Mutating a nanobody against an ArnR1-like winged helix-turn-helix protein

The target was an ArnR1-like winged helix-turn-helix domain-containing protein from unclassified Nitrososphaerota, possibly a single domain of it.

Target sequence: MKSVFANRKKRSRDEIIASILFTAKQGTSKTGIMYANYLSFSQLNKYLIFGVKSKIIYLNGDGKYFTTPKGLEYLKCFEEVHNIENSAVAKRKLLDEILAGEDYT

Starting nanobody, numbered sequentially along the chain: QVQLQESGGGLVQAGGSLRLSCAASGSSISDSVVGWYRQAPGKQREFVAISAGDITEYAGSVKGRFTISRDNAKNTVYLQMNSLEPEDTAVYYCNVWDPAGDYWGQGTQVTVSA

Predicted starting complex, target first:
Amino acid sequence: MKSVFANRKKRSRDEIIASILFTAKQGTSKTGIMYANYLSFSQLNKYLIFGVKSKIIYLNGDGKYFTTPKGLEYLKCFEEVHNIENSAVAKRKLLDEILAGEDYT
Amino acid sequence: QVQLQESGGGLVQAGGSLRLSCAASGSSISDSVVGWYRQAPGKQREFVAISAGDITEYAGSVKGRFTISRDNAKNTVYLQMNSLEPEDTAVYYCNVWDPAGDYWGQGTQVTVSA
Repeated sequence: MKSVFANRKKRSRDEIIASILFTAKQGTSKTGIMYANYLSFSQLNKYLIFGVKSKIIYLNGDGKYFTTPKGLEYLKCFEEVHNIENSAVAKRKLLDEILAGEDYT
Repeated sequence: QVQLQESGGGLVQAGGSLRLSCAASGSSISDSVVGWYRQAPGKQREFVAISAGDITEYAGSVKGRFTISRDNAKNTVYLQMNSLEPEDTAVYYCNVWDPAGDYWGQGTQVTVSA
């Protein structure tokens, strides 16, 4: 029986937003965000519009994007959620290993 | 500290046009994010339009009919509203923000009669 739980993970919207906010912490250009986050121009524009509307990212007069205090709060909360999820995954893996009794070194 | 004063609201027949103005005082808005929001009676405030640098975005319900613009020399934000519908009836709020602060006007009433 093939596993329907094969390790496939695509980036969630929250992961992409968090990555953009992380990139812009010290200020960066639109191109800098696009390159660092592997986004097309169209994808990036959609995320930046959302970010500006939500007041989590700010665009200054020089064309640089900066993560706002609200954006830093989002990023902090995202990191906490991510850590909890990673711990849950690690515990599930441990449960499987205990019951299987095998370790494929 | 930025203070915002909206004007240009009023009563208009369906299909008509209005231009809202939002005069800012206290500080320049040239580096600020500017936007328009609206709130109809009994409804939540909703996004209408936003402008920041090369970013401009509209709510789907107003796209093609409304145009946000600004005149940095006059420190003023505009909303040109064409082809108005009764569903556009609301109090319209100007919003200006940057890292230093988030400022809102008191609102201007727009009423579109059938």

All structures and binding outcomes here were computed by a prediction model, not measured.

The first design carried Asn95Ser in the nanobody's CDR3, where the asparagine had hydrogen-bonded to Lys55 in a target loop. It was less likely to bind than the starting nanobody, by the model, which could not place it with confidence. Serine may have been too short to reach the lysine. The starting sequence remained the baseline.

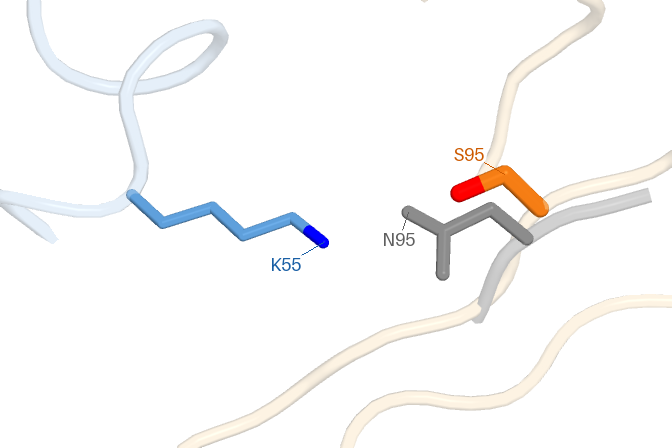
Asn95Ser beside target Lys55, with the old side chain in gray, the new one in orange and target residues in blue. The close-ups each come from a single predicted structure, whose polar contacts are dashed; a bond that most other predictions lack is treated as absent in the text.

Glu57Asp shortened an acidic CDR2 side chain that had rested against Ile49 on a target helix. This mutation was predicted to stabilize the complex, and the design became the baseline. The aspartate kept the Ile49 contact and added a salt bridge to target Lys53, suggesting that the shorter chain held its charge in a better spot.

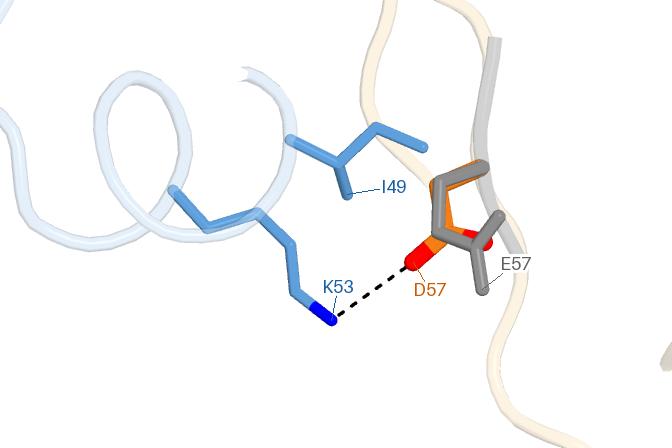
Glu57Asp with target Ile49 and Lys53.

Pro99Leu replaced a CDR3 proline that had touched Tyr58 on a target strand. The design was superior by the score, so the leucine was carried forward. It reached target Phe66 and Thr68 as well as Tyr58, and probably helped by covering more of this partly aromatic surface than the compact proline could.

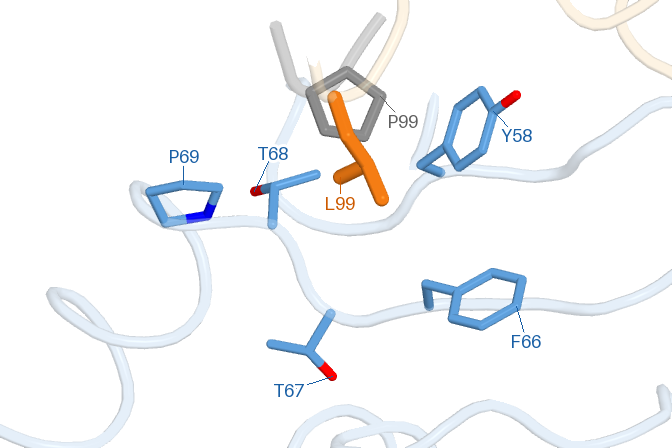
Pro99Leu with target Tyr58, Phe66 and Thr68.

Next came Trp97Tyr in CDR3, where the tryptophan had spanned target Val52, Lys55, Tyr58 and Thr68. By the model, this design was less likely to bind, and the tryptophan stayed. Tyrosine still lay against Lys55 and hydrogen-bonded to the target backbone at Val52 and Ile57, but those bonds apparently did not repay the loss of the larger ring's packing.

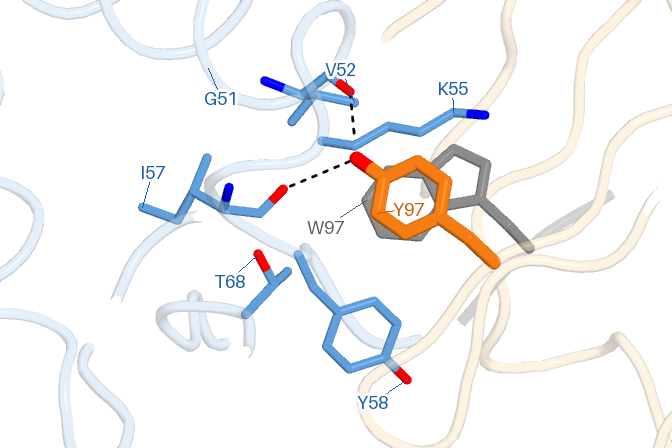
Trp97Tyr with target Val52, Lys55, Ile57, Tyr58 and Thr68.

In CDR1, Asp31 had hydrogen-bonded through its backbone to target Tyr58, and had also bonded to the backbone of target Gly61. Asp31Phe was predicted to destabilize the complex and was dropped. The Tyr58 bond survived, but the ring could only lean on Gly61, and the nanobody's Ala52 and Ile55 lost touch with target Leu59. Trading a polar anchor for bulk may have shifted the neighboring CDR2.

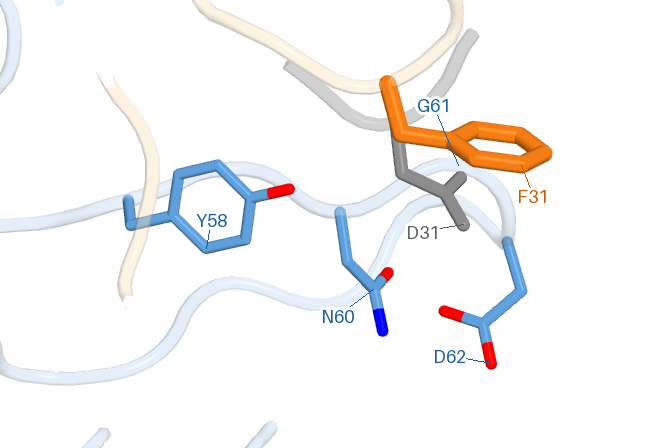
Asp31Phe with target Tyr58, Asn60, Gly61 and Asp62.

Ile50Thr changed a CDR2 residue that had sat against Val52 and Lys53 on the target helix. The design was far inferior to the baseline by the score. Threonine lost Val52 and only grazed Lys53. Being smaller and more polar, it was probably a poor match for the valine and the hydrocarbon stretch of the lysine.

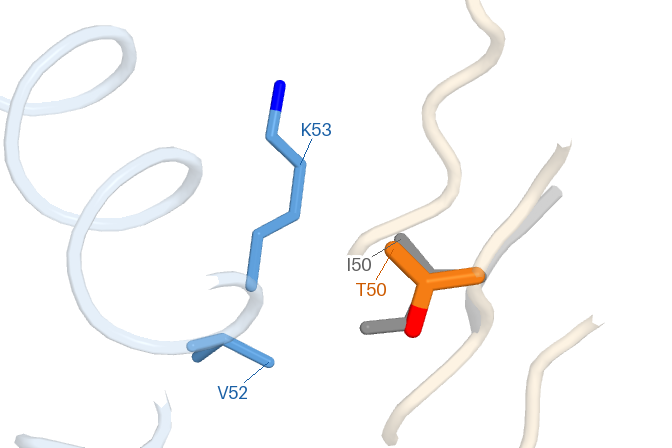
Ile50Thr with target Val52 and Lys53.

Asp98Met altered a CDR3 residue whose contact had been with target Tyr58. The model rated it much less likely to bind and found no reliable arrangement for the complex. That modest contact does not explain so large a drop, though the aspartate may have helped shape the loop. It was retained.

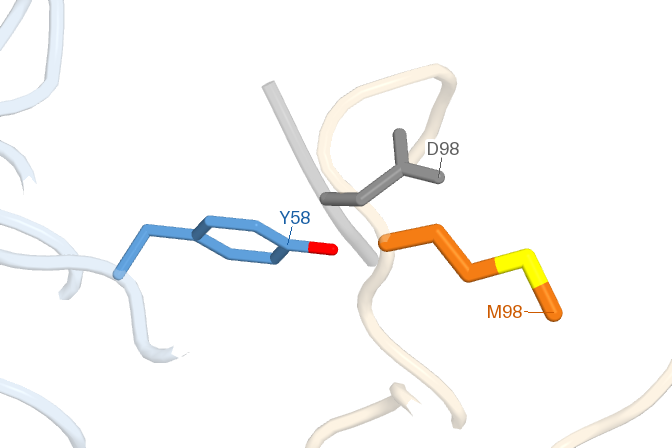
Asp98Met beside target Tyr58.

Ile50Trp put a large aromatic ring where the nanobody's isoleucine had met target Val52 and Lys53. It was predicted to destabilize the complex severely, and its position on the target was uncertain. Tryptophan was probably too bulky. Together with the threonine result, this suggested a snug site for a medium-sized hydrophobic side chain, and Ile50 stayed.

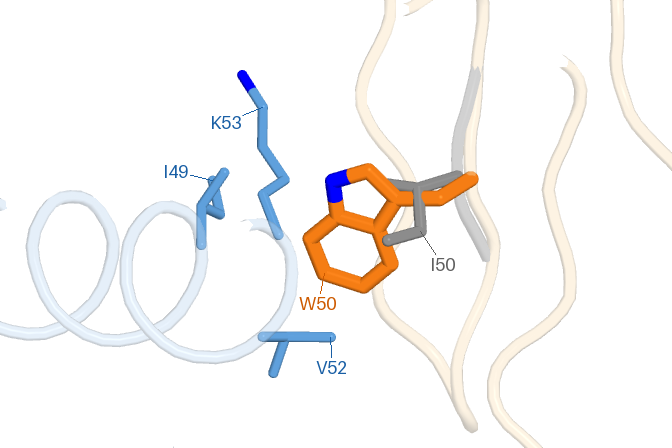
Ile50Trp laid onto the earlier design's pose, with target Ile49, Val52 and Lys53.

Asn95Tyr and Trp97Met were made together in CDR3, replacing the asparagine bonded to target Lys55 and the tryptophan that covered target Val52, Lys55, Tyr58 and Thr68. The pair was far inferior by the score and was discarded. No dependable binding geometry emerged. Crowding by the tyrosine or loss of the broad ring could have been responsible, but their effects could not be separated.

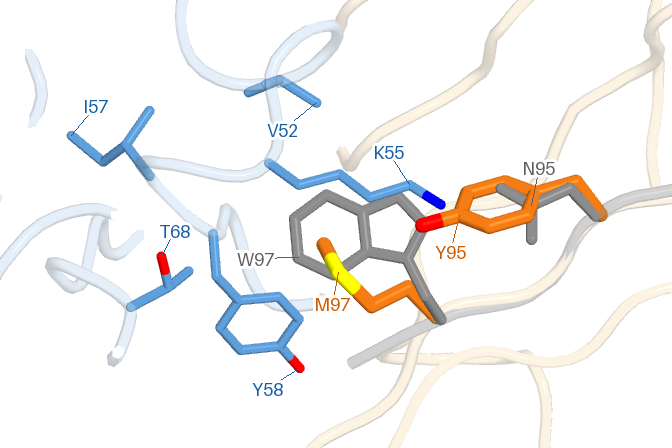
Asn95Tyr and Trp97Met laid onto the earlier design's pose, with target Val52, Lys55, Tyr58 and Thr68.

Asn95Ser then came up again, now alongside Asp57 and Leu99, with the baseline's asparagine still hydrogen-bonded to target Lys55. The design was less likely to bind, by the model, and was not kept. Serine held no consistent contact with the target, and the nanobody's Asp102 stopped packing against Lys55. The asparagine may therefore have helped position the lysine for its other partner.

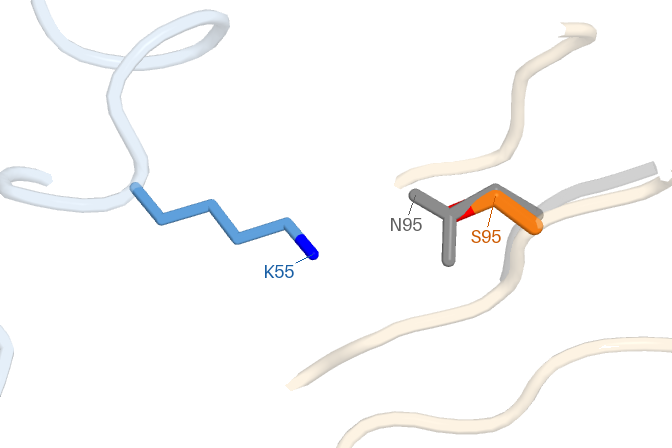
Asn95Ser beside target Lys55.

Ser30Arg lengthened a CDR1 residue that had only brushed target Gly61. The mutation was predicted to stabilize the complex and joined the baseline. Arginine formed a salt bridge with Asp62 in the same target loop. The nanobody's Asp31 also ended up near Asp62, an unfavorable pairing of like charges that the new bridge seemed to outweigh.

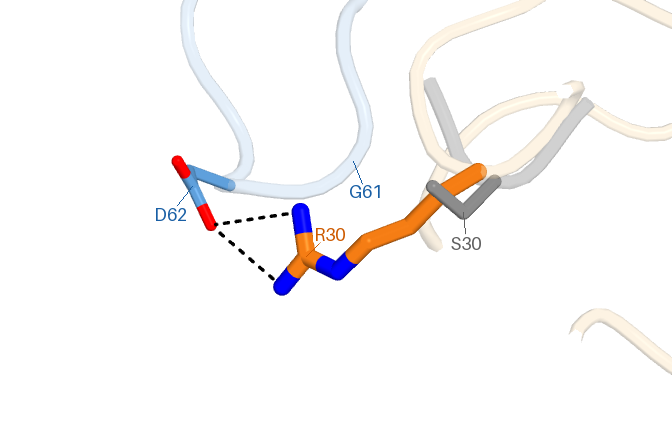
Ser30Arg with target Gly61 and Asp62.

Asp102Ala removed a CDR3 carboxylate that had lain against target Lys55 and formed a salt bridge with it. By the score, this design was far inferior, so the aspartate stayed. The model could not settle on how the variant docked. Alanine has neither the charge nor the reach to engage the lysine, which probably accounted for the drop.

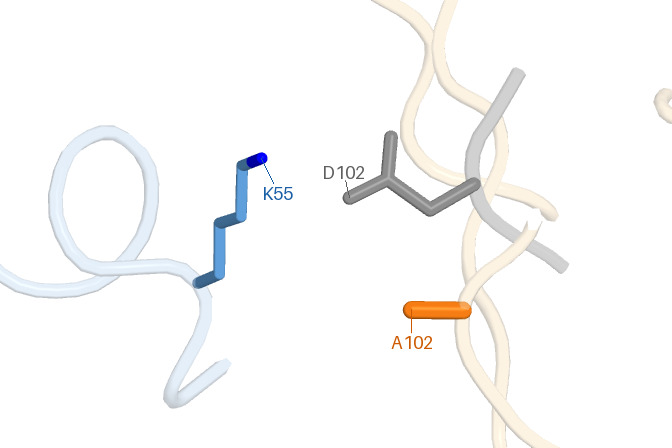
Asp102Ala beside target Lys55.

The next design combined Gly53Tyr in CDR2 with Leu99Pro in CDR3. The glycine had made only glancing contact with target Leu59 and Asn60, while the leucine had covered target Tyr58, Phe66 and Thr68. The design was about level with the baseline by the score and did not replace it. Tyrosine spread over target Leu59, Gly61, Asp62 and Gly63, proline touched only Tyr58, and the nanobody's Asp31 lost a contact with target Asn60. A gain from the ring may have offset the loss of the leucine.

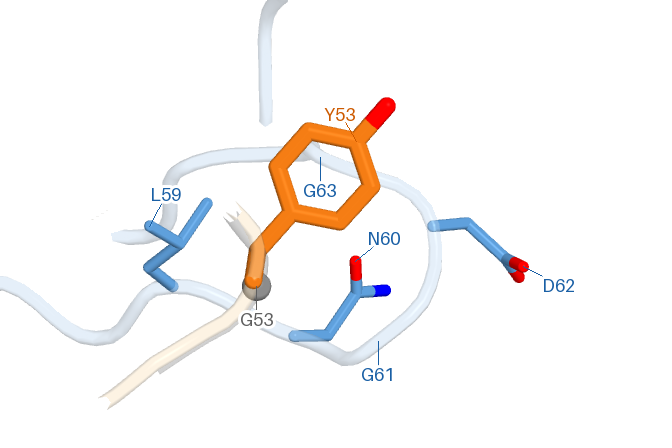
Gly53Tyr with target Leu59, Asn60, Gly61, Asp62 and Gly63.

Ile55Leu in CDR2 was also paired with Leu99Pro. The isoleucine had nestled against target Leu48, Ile49, Leu59 and Tyr65, and Leu99 against target Tyr58, Phe66 and Thr68. This combination was predicted to destabilize the complex and was set aside. The new leucine lost Ile49, and proline again kept only Tyr58. The nanobody also lost Asp31's contact with target Asn60 and Asn95's bond to target Lys55. Given the earlier result at position 99, proline was a plausible cause, though Ile55Leu could have contributed.

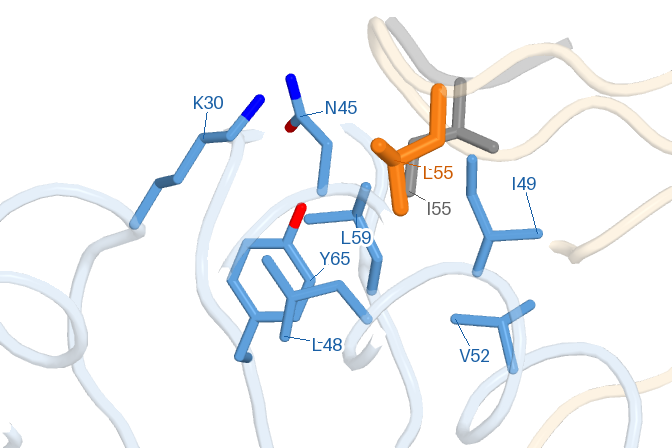
Ile55Leu with target Leu48, Ile49, Leu59 and Tyr65.

Ala52Arg replaced a small CDR2 residue tucked against Leu59 on a target strand. The design was much less likely to bind, by the model, and yielded no trustworthy structure of the complex. A long, charged side chain probably found neither room nor a partner on that hydrophobic patch. The baseline kept alanine.

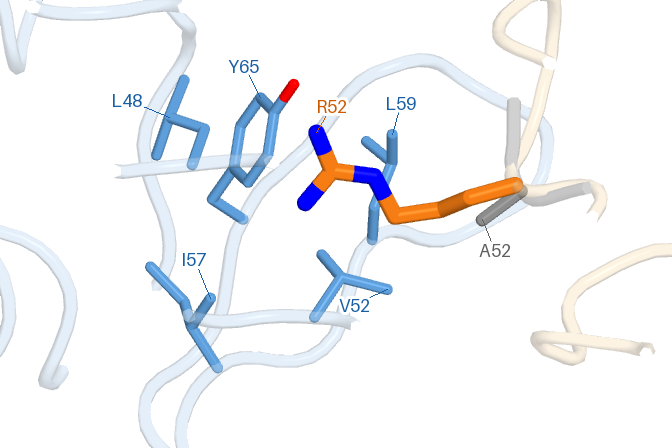
Ala52Arg laid onto the earlier design's pose, with target Leu48, Val52, Ile57, Leu59 and Tyr65.

Gly53Tyr and Ile55Leu were then combined, with Leu99 left in place. The glycine had skimmed target Leu59 and Asn60, and the isoleucine had contacted target Leu48, Ile49, Leu59 and Tyr65. The design was superior by the score and became the baseline. Tyrosine again covered target Leu59, Gly61, Asp62 and Gly63, while Leu55 now met target Ile49, Val52 and Leu59. The nanobody's Asp31 lost its contact with target Asn60. The ring's added coverage was a plausible source of the gain, but neither mutation was tested alone.

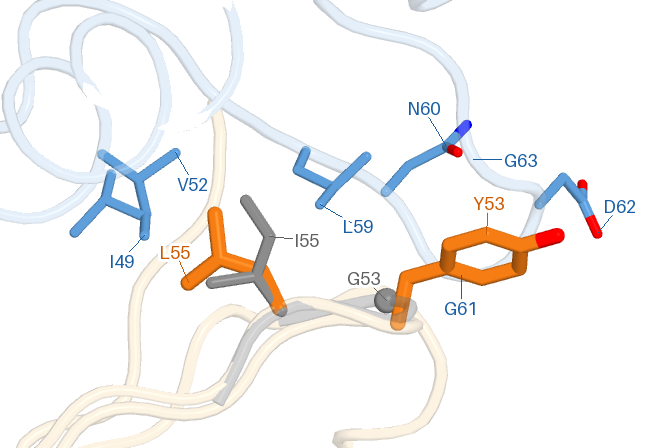
Gly53Tyr and Ile55Leu with target Ile49, Val52, Leu59, Gly61, Asp62 and Gly63.

Val33Arg in CDR1 came with Leu55Gln in CDR2. The valine had rested on target Val52 and Tyr58, and the leucine on target Ile49, Val52 and Leu59. Together they were predicted to destabilize the complex greatly, and neither was kept. The model could not position this variant reliably. Both mutations put polar groups against a largely hydrophobic surface, so either could have done the damage.

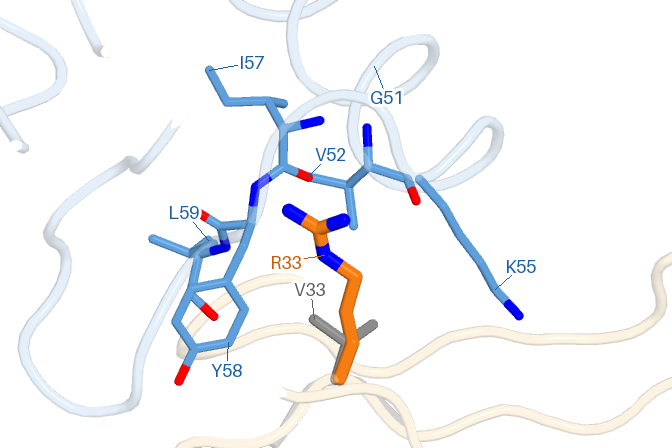
Val33Arg laid onto the earlier design's pose, with target Val52, Lys55, Tyr58 and Leu59.

Trp97Phe put a smaller ring at the CDR3 position that had bridged target Val52, Lys55, Tyr58 and Thr68. By the model, the design was much less likely to bind than the baseline. Phenylalanine kept Lys55 and Tyr58 but lost Val52 and Thr68. Like tyrosine, it seemed too small to fill the site, and it lacked the hydroxyl that may have partly compensated there. Tryptophan stayed.

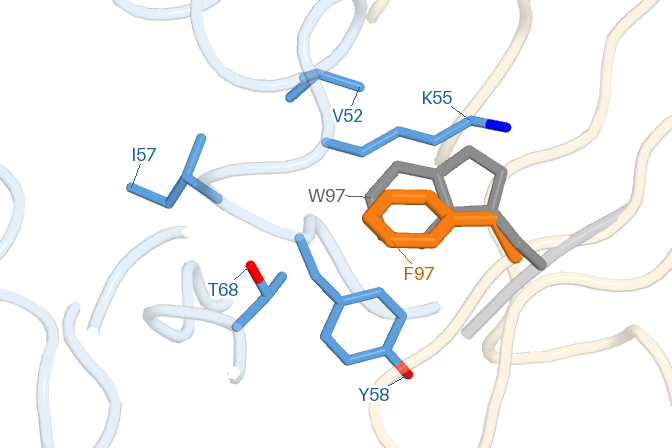
Trp97Phe with target Val52, Lys55, Tyr58 and Thr68.

The best design overall was therefore the baseline carrying Ser30Arg, Gly53Tyr, Ile55Leu, Glu57Asp and Pro99Leu. It was far superior to the starting nanobody by the score, and its interface was predicted with confidence.

Final sequence: QVQLQESGGGLVQAGGSLRLSCAASGSSIRDSVVGWYRQAPGKQREFVAISAYDLTDYAGSVKGRFTISRDNAKNTVYLQMNSLEPEDTAVYYCNVWDLAGDYWGQGTQVTVSA

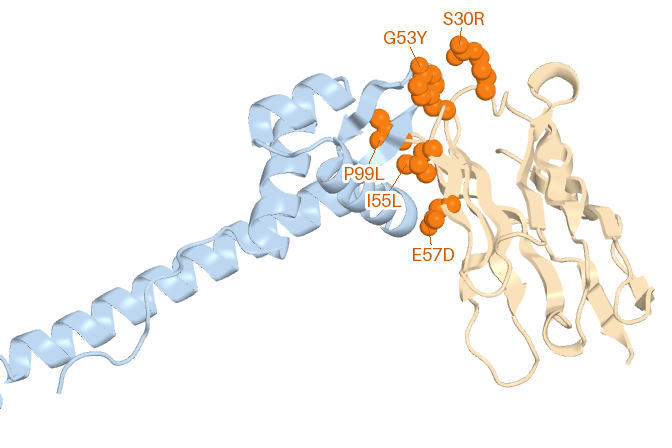
The whole final complex, with the target in pale blue, the nanobody in pale orange and side chains that differ from the start as orange spheres.

Against this target, the predictions favored a close-fitting hydrophobic center. On the nanobody, that meant tryptophan at 97 spanning target Val52, Lys55, Tyr58 and Thr68, isoleucine at 50 against the target helix, a small alanine at 52 beside target Leu59, and leucine at 99 reaching target Phe66. Val33 and framework Phe47 added packing, though neither was varied alone. Tyrosine at 53 and leucine at 55 were favored as a pair, covering target Leu59 and the surfaces on either side.

Around that center, the predictions favored well-placed polar partners: Asn95 and Asp102 for target Lys55, Asp57 for target Lys53, Arg30 for target Asp62, and Asp31 for hydrogen bonds to target Tyr58 and Gly61. Aspartate was also preferred to methionine at 98, for unclear reasons. The changes to avoid, by the model, were smaller rings at 97, a polar or oversized residue at 50, a bulky ring at 31, long polar or charged side chains on the hydrophobic patch, and the loss of either polar partner of target Lys55.